# Designing a helical minibinder against a Flavobacteriaceae tetratricopeptide repeat protein

This site on a tetratricopeptide repeat protein from Flavobacteriaceae posed a problem of mixed chemistry. Its helices and loops presented aromatic and aliphatic side chains among acidic, basic and polar ones, so a binder had to cover nonpolar surface while accommodating the charges beside it. Nothing was measured in the laboratory: all structures and all changes in binding are a model's predictions.

Target sequence: MKTKLTILFFALSSTLMVAQKKLADKFFENYAYIKATELYQEAVKKGDSSEHVLTRLGDCYYNNSKSKEAALWYGKAVNKYKNVNPEYLFKYIQTLRSLGNYEEADKWLAKF

Starting binder sequence: MSRAEKNRKMAALTVPVMRQKIRKLYRLKREARRVGPKGGKKARKLAKKIRVGLAELQNLFGILRDVSREAARRMLPRVRAVA

Backbone model:
Amino acid sequence: MKTKLTILFFALSSTLMVAQKKLADKFFENYAYIKATELYQEAVKKGDSSEHVLTRLGDCYYNNSKSKEAALWYGKAVNKYKNVNPEYLFKYIQTLRSLGNYEEADKWLAKF
Amino acid sequence: MSRAEKNRKMAALTVPVMRQKIRKLYRLKREARRVGPKGGKKARKLAKKIRVGLAELQNLFGILRDVSREAARRMLPRVRAVA
């Protein structure tokens, strides 16, 4: 009984996390960045640290003119994932330069 | 890397991205003309995609100008044409 309930809880929780991420993606694809941000942040609070969620959060903030927040989330992605999608490494560099953080941008440029 | 090498590398990464975004903007503008101003939700989504894309292009142009005035000079007509 207890083991079956524990397995069901983890399965249900995993299903809800996937559904929430898919909903966040849908809002993102429709340019509803404020709502997408809320849903992605909730995913992070529930333990999602995937490259997808981190880079999408960066994109949400970037497209809402929140460059400081975009740099934070892009930075988390490039520091956590050694082989992050090169397009996001470039976006991180681009965002750092727009904030005047040229030293950090140059550090990551060397990785290209 | 020297400053000159960093600038050349940054320009080399930026120019192709700008060209790609310009092509996408032309695609979006063609679709927006086809849909028309009374296309409802679809027209509003296209307008937002275009606004976002133009803002991205302007940010990239600023970076390009900062690292290579020559490359920015060559790119400027293309940026103005799609704007």

The 83-residue minibinder met the target mainly through two helices. Helix 1 lay against target F90, D106, L109 and F112, while helix 2 ran from target N30 and Y31 to Q94 and R97. Each trial made one substitution in the best design so far and was compared with that design.

## The region around target R97 and D106

Trial 1 made V67S in binder helix 2, which was predicted to strengthen binding. The valine had only grazed target R97, and the serine made no lasting contact, but the binder shifted on the target. Binder M1 gained contacts with target D106 and L109, and binder K9 traded a hydrogen bond to the backbone of target L109 for one to A110. Binder R3 lost both its salt bridge with target D106 and its closeness to the like-charged R97. The benefit probably came from this repositioning, perhaps including relief of the charge repulsion.

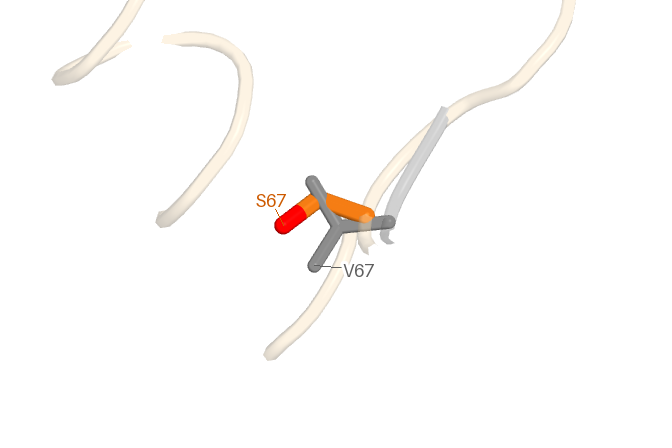
V67S, with the old binder laid onto the new pose, the old side chain gray and the new one orange; target residues, blue in close-ups, are too distant to appear here. Each close-up shows one of several predicted models, with close polar atoms joined by dashes; the text goes by what most predictions agree on, which may be fewer bonds.

With S67 carried forward, trial 2 tested K6I in helix 1, and computed binding went down. The lysine had rested against target D106 and formed a salt bridge with it. Isoleucine kept the contact but could not pair with the carboxylate, which suggests that the charge mattered here.

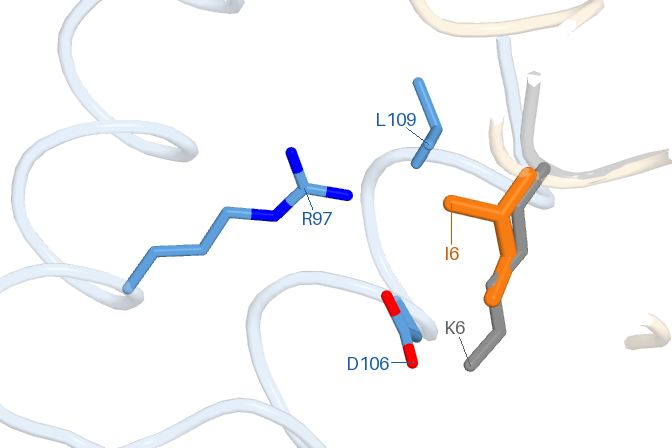
K6I beside target R97, D106 and L109.

## The nonpolar surfaces at target F90, Y31 and L109

In trial 3, L13A in helix 1 was computed to be strongly unfavorable. The leucine had nestled among target P86, L89, F90 and F112, whereas alanine reached only F112. Binder M1, M10 and V17 also lost contact with target L109, F90 and P86, respectively, although M10 gained R97. A methyl group was probably too small to cover this hydrophobic patch.

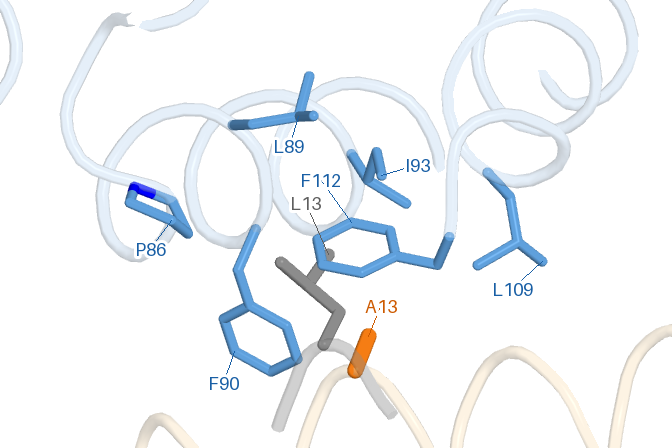
L13A among target P86, L89, F90, I93, L109 and F112.

Trial 4 tried L13F, which was expected to reduce affinity sharply. Phenylalanine retained the leucine's partners and added target I93, yet binder M10 lost target F90, V17 lost P86, and M1 lost D106. The rigid ring may have fitted only by disturbing its neighbors, so reaching more of the target did not mean a better fit.

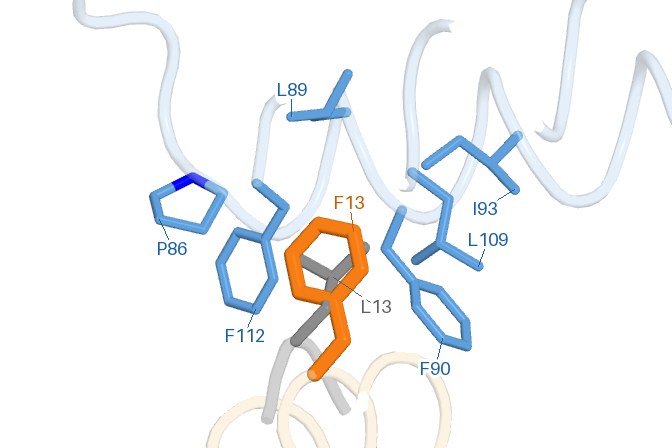
L13F among target P86, L89, F90, I93, L109 and F112.

V52L in helix 2, the substitution in trial 5, left computed binding about the same. Both side chains leaned on target Y31, and binder E56 came near the like-charged target E87 in the variant. The tyrosine appeared to accept either aliphatic partner, and V52 stayed.

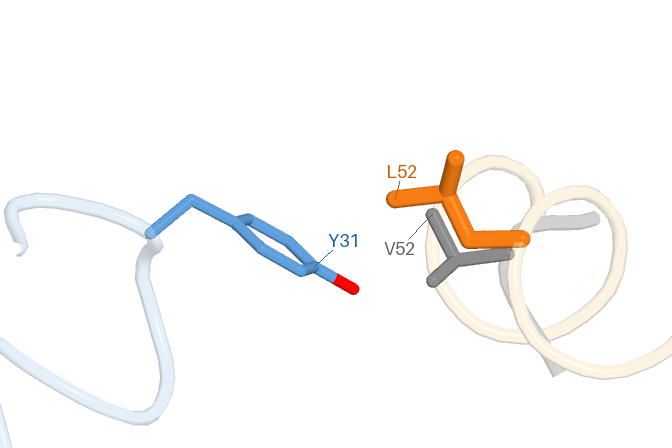
V52L next to target Y31.

Trial 6 introduced K9R in helix 1 and was predicted to be neutral. Arginine reproduced the lysine's contacts with target L109 and A110, including the hydrogen bond to the A110 backbone. Both residues offer a long aliphatic stem ending in hydrogen-bond donors, which may be why they were interchangeable.

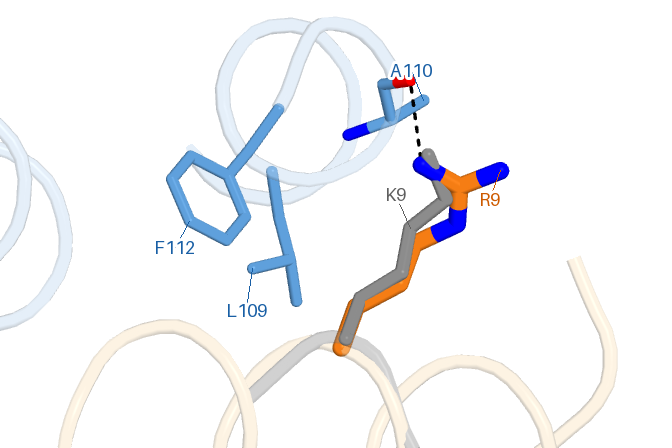
K9R with target L109, A110 and F112.

## The polar edge at target N30

In trial 7, K45E in helix 2 was expected to neither help nor hurt. The lysine had formed a hydrogen bond with target N30, which the glutamate scarcely reached. Since even reversing the charge made little difference, that bond probably contributed little, as is common where water competes for polar groups.

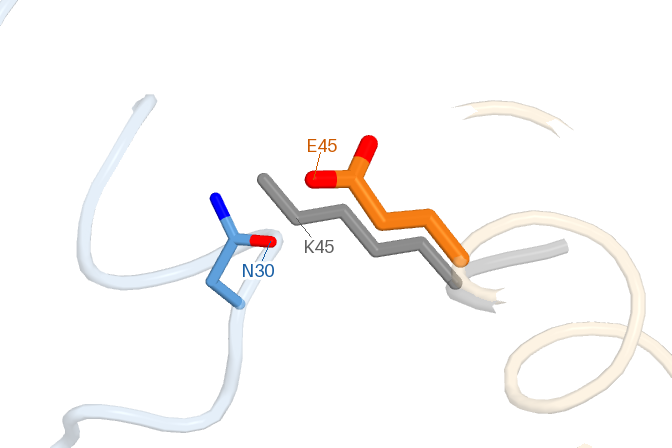
K45E near target N30.

Trial 8 tested K45H, and predicted binding was essentially unchanged. Histidine lay against target N30 without the lysine's hydrogen bond. Together with the glutamate result, this suggested a permissive position, and the best design so far kept K45.

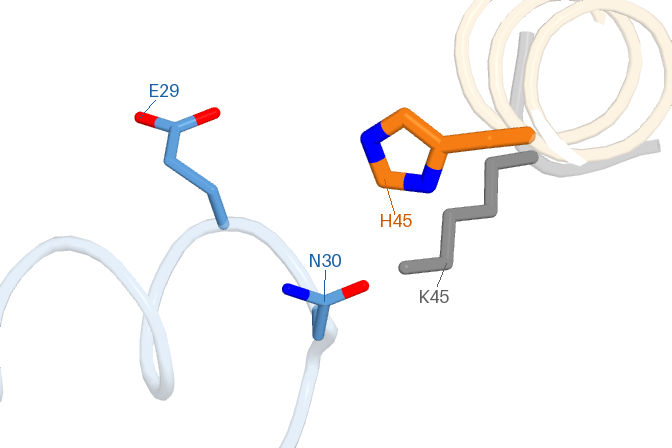
K45H near target E29 and N30.

## The patch from target P86 to F112 and the Y31 loop

Trial 9 returned to helix 1 with L13I, which was predicted to weaken binding. Isoleucine held on to target L89, F90 and F112 but lost P86. Binder V17 also lost target P86, and binder K45 lost its hydrogen bond to N30. Because isoleucine matches leucine in size but branches closer to the backbone, the result pointed to a need for shape as well as hydrophobicity.

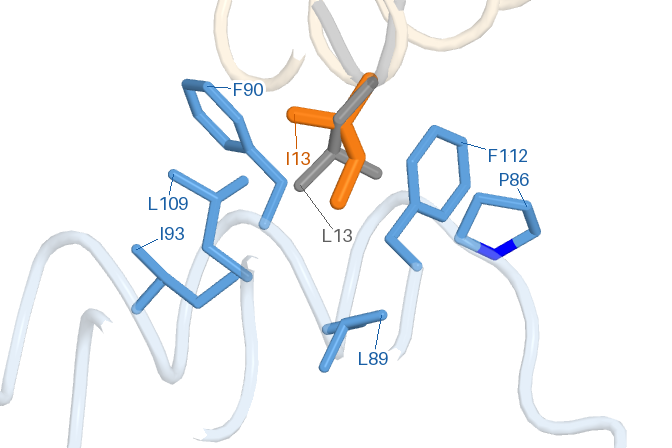
L13I among target P86, L89, F90, I93, L109 and F112.

With L13Y in trial 10, computed binding fell steeply. The variant could not be placed reliably on the target, so there were no new contacts to compare with the leucine's. Tyrosine may have combined the awkward bulk of phenylalanine with a hydroxyl poorly suited to nonpolar surroundings.

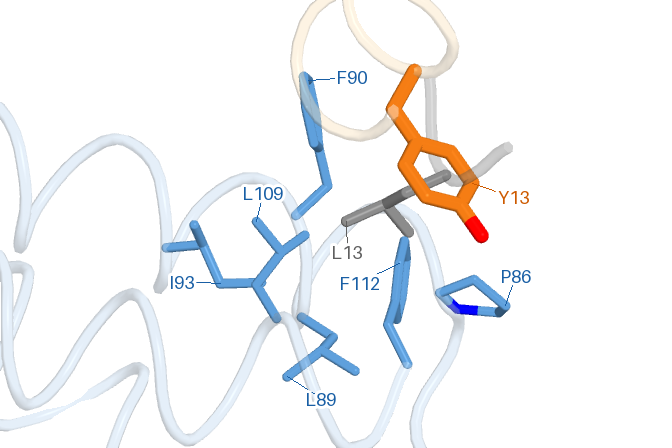
L13Y with target P86, L89, F90, I93, L109 and F112.

Trial 11 made K49I in helix 2, a substitution expected to hurt badly. The lysine had only brushed target E29 and Y31. Isoleucine settled against Y31, and binder K45 lost its hydrogen bond to target N30. These contacts do not explain so large an effect, since trials 7 and 8 had lost that bond without penalty. Removing a positive charge near the acidic E29 was one possible cause.

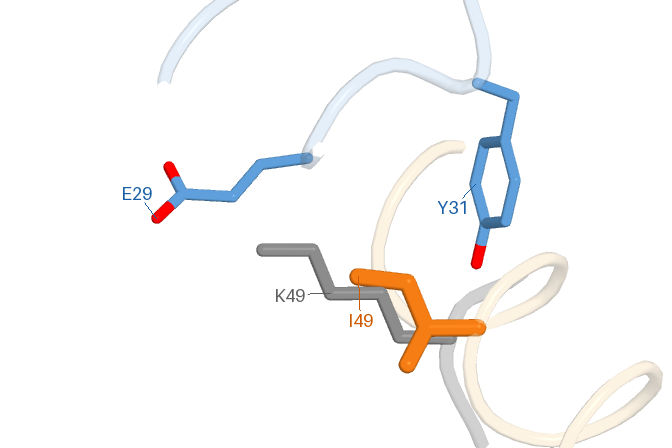
K49I beside target E29 and Y31.

K9N in helix 1, tested in trial 12, had no appreciable effect on predicted affinity. The shorter asparagine gave up target A110, stayed against L109 and formed a hydrogen bond with the L109 backbone. Binder A12 gained contact with target F112, and binder Q20 gained a hydrogen bond to target E87. A positive charge at position 9 therefore seemed dispensable, though these gains may have offset a loss.

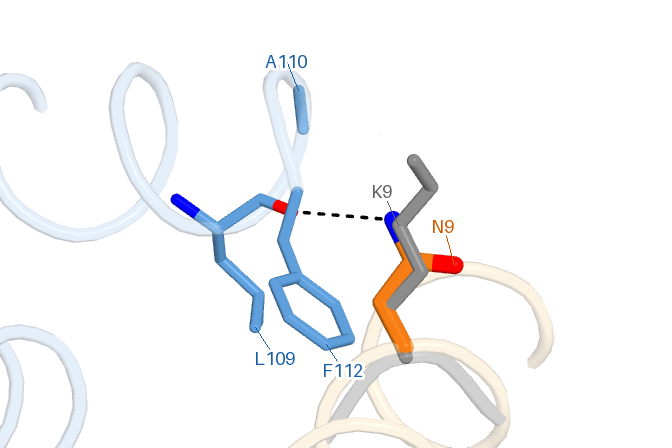
K9N with target L109, A110 and F112.

In trial 13, L13E was predicted to weaken binding greatly. No trustworthy bound arrangement emerged, so the glutamate's contacts were unknown. Putting a carboxylate where leucine had met target P86, L89, F90 and F112 would likely strip water from a charge without giving it a partner.

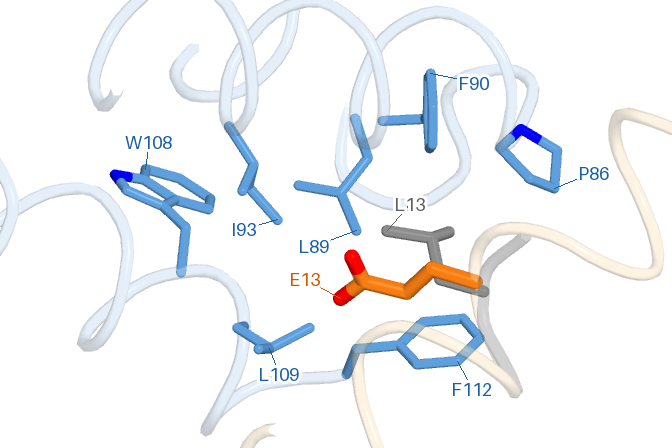
L13E laid onto the earlier design's pose, with target P86, L89, F90, I93, W108, L109 and F112.

## The rim at target F112, P86 and E87

Trial 14 placed A12M in helix 1, and computed binding held about level. Alanine had made only glancing contact with target F112, and methionine did no more. The extra length apparently found no useful surface to cover.

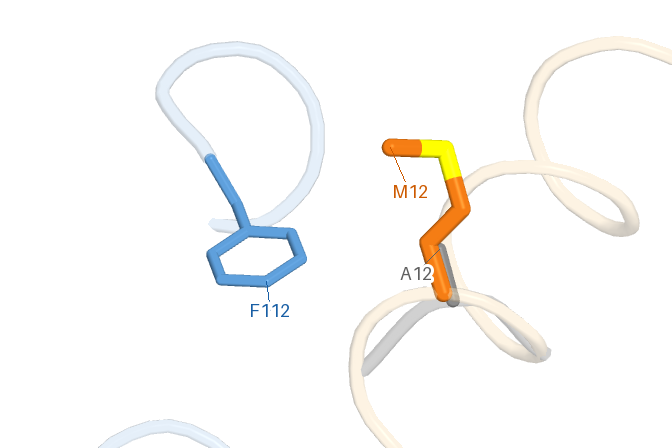
A12M near target F112.

K21R, farther along helix 1, was computed to be unfavorable in trial 15. Like the lysine, arginine formed a salt bridge with target E87 and sat near the like-charged target K91, so the local contacts did not explain the difference. Elsewhere, binder M1 lost target D106 and binder V17 lost target P86. The larger charged group may have altered how the helix sat.

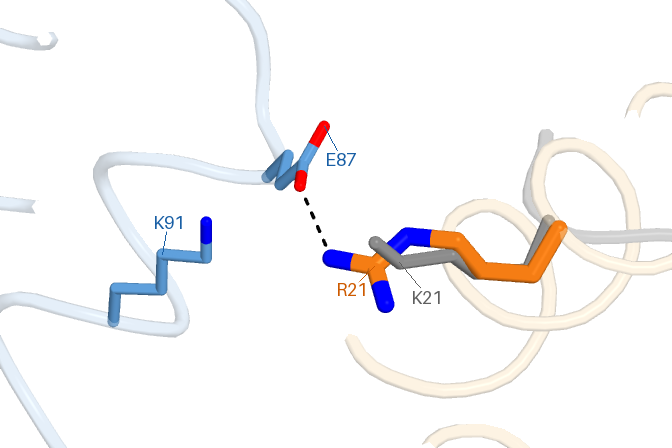
K21R with target E87 and K91.

Trial 16 made P16V in helix 1, which was expected to enhance affinity. The proline had no persistent target contact, whereas valine lay against target P86, a contact that binder V17 gave up. Valine may have covered this edge of the nonpolar patch better. Replacing proline also restores a backbone amide hydrogen and could have steadied the helix, but the trial did not separate these effects. V16 joined S67 in the best design so far.

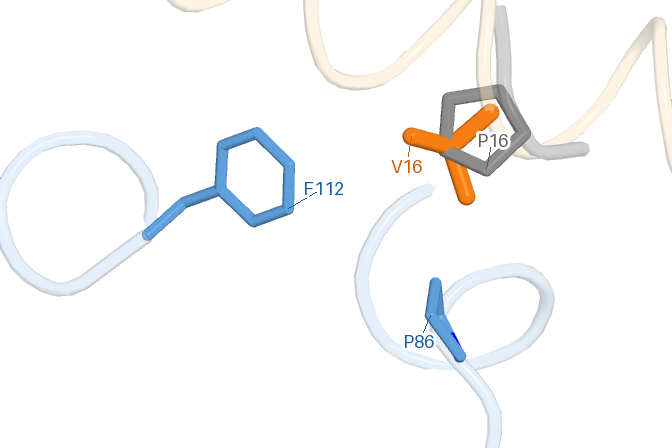
P16V with target P86 and F112.

In trial 17, Q20M in helix 1 left predicted binding much as it was. Glutamine had skimmed target N85, P86 and E87, while methionine skimmed only N85. Neither engaged the surface firmly, which probably explained the lack of effect, and Q20 was retained.

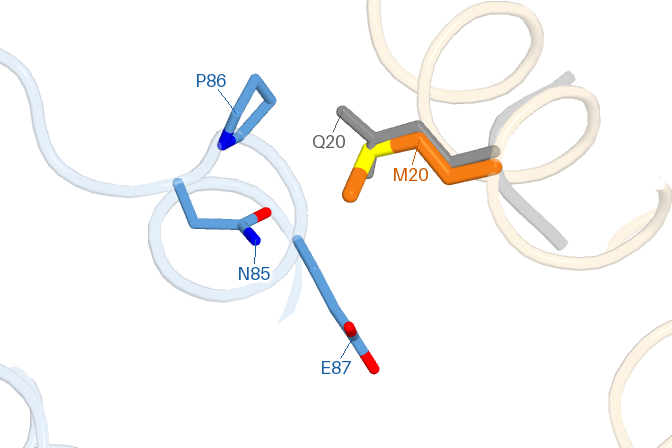
Q20M near target N85, P86 and E87.

## The interface as a whole

The best design overall was P16V/V67S, which was predicted to bind much more strongly than the starting design and had a confidently modelled interface.

Final binder sequence: MSRAEKNRKMAALTVVVMRQKIRKLYRLKREARRVGPKGGKKARKLAKKIRVGLAELQNLFGILRDSSREAARRMLPRVRAVA

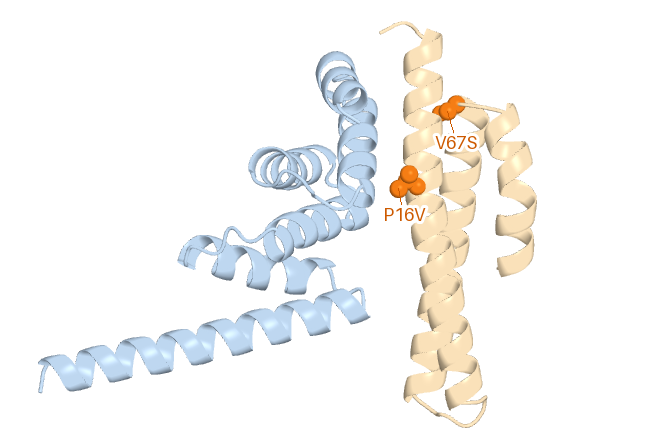
The final complex, with the target pale blue, the binder pale orange and the side chains changed by P16V/V67S as orange spheres.

The predictions favored a closely fitted nonpolar surface over target P86, L89, F90 and F112, centered on leucine at binder position 13. Smaller, aromatic and acidic replacements there were all computed to be strongly unfavorable, and even isoleucine was unfavorable. Binder M10, T14, V17, L60 and I63 also met target F90 in the final model, although none was varied. Valine was preferred to proline at position 16, beside target P86, and serine to valine at position 67, just outside the interface.

Around this core, the predictions favored lysines facing acidic target residues: binder K6 with D106, K21 with E87 and K49 with E29, all salt bridges in the final model. Binder positions 9, 12, 20, 45 and 52 tolerated the substitutions tried but gained nothing from them. The modelled preference was thus to keep L13, V16, S67 and those lysines, and to avoid reshaping position 13, putting isoleucine in place of K6 or K49, or treating arginine as equivalent to K21.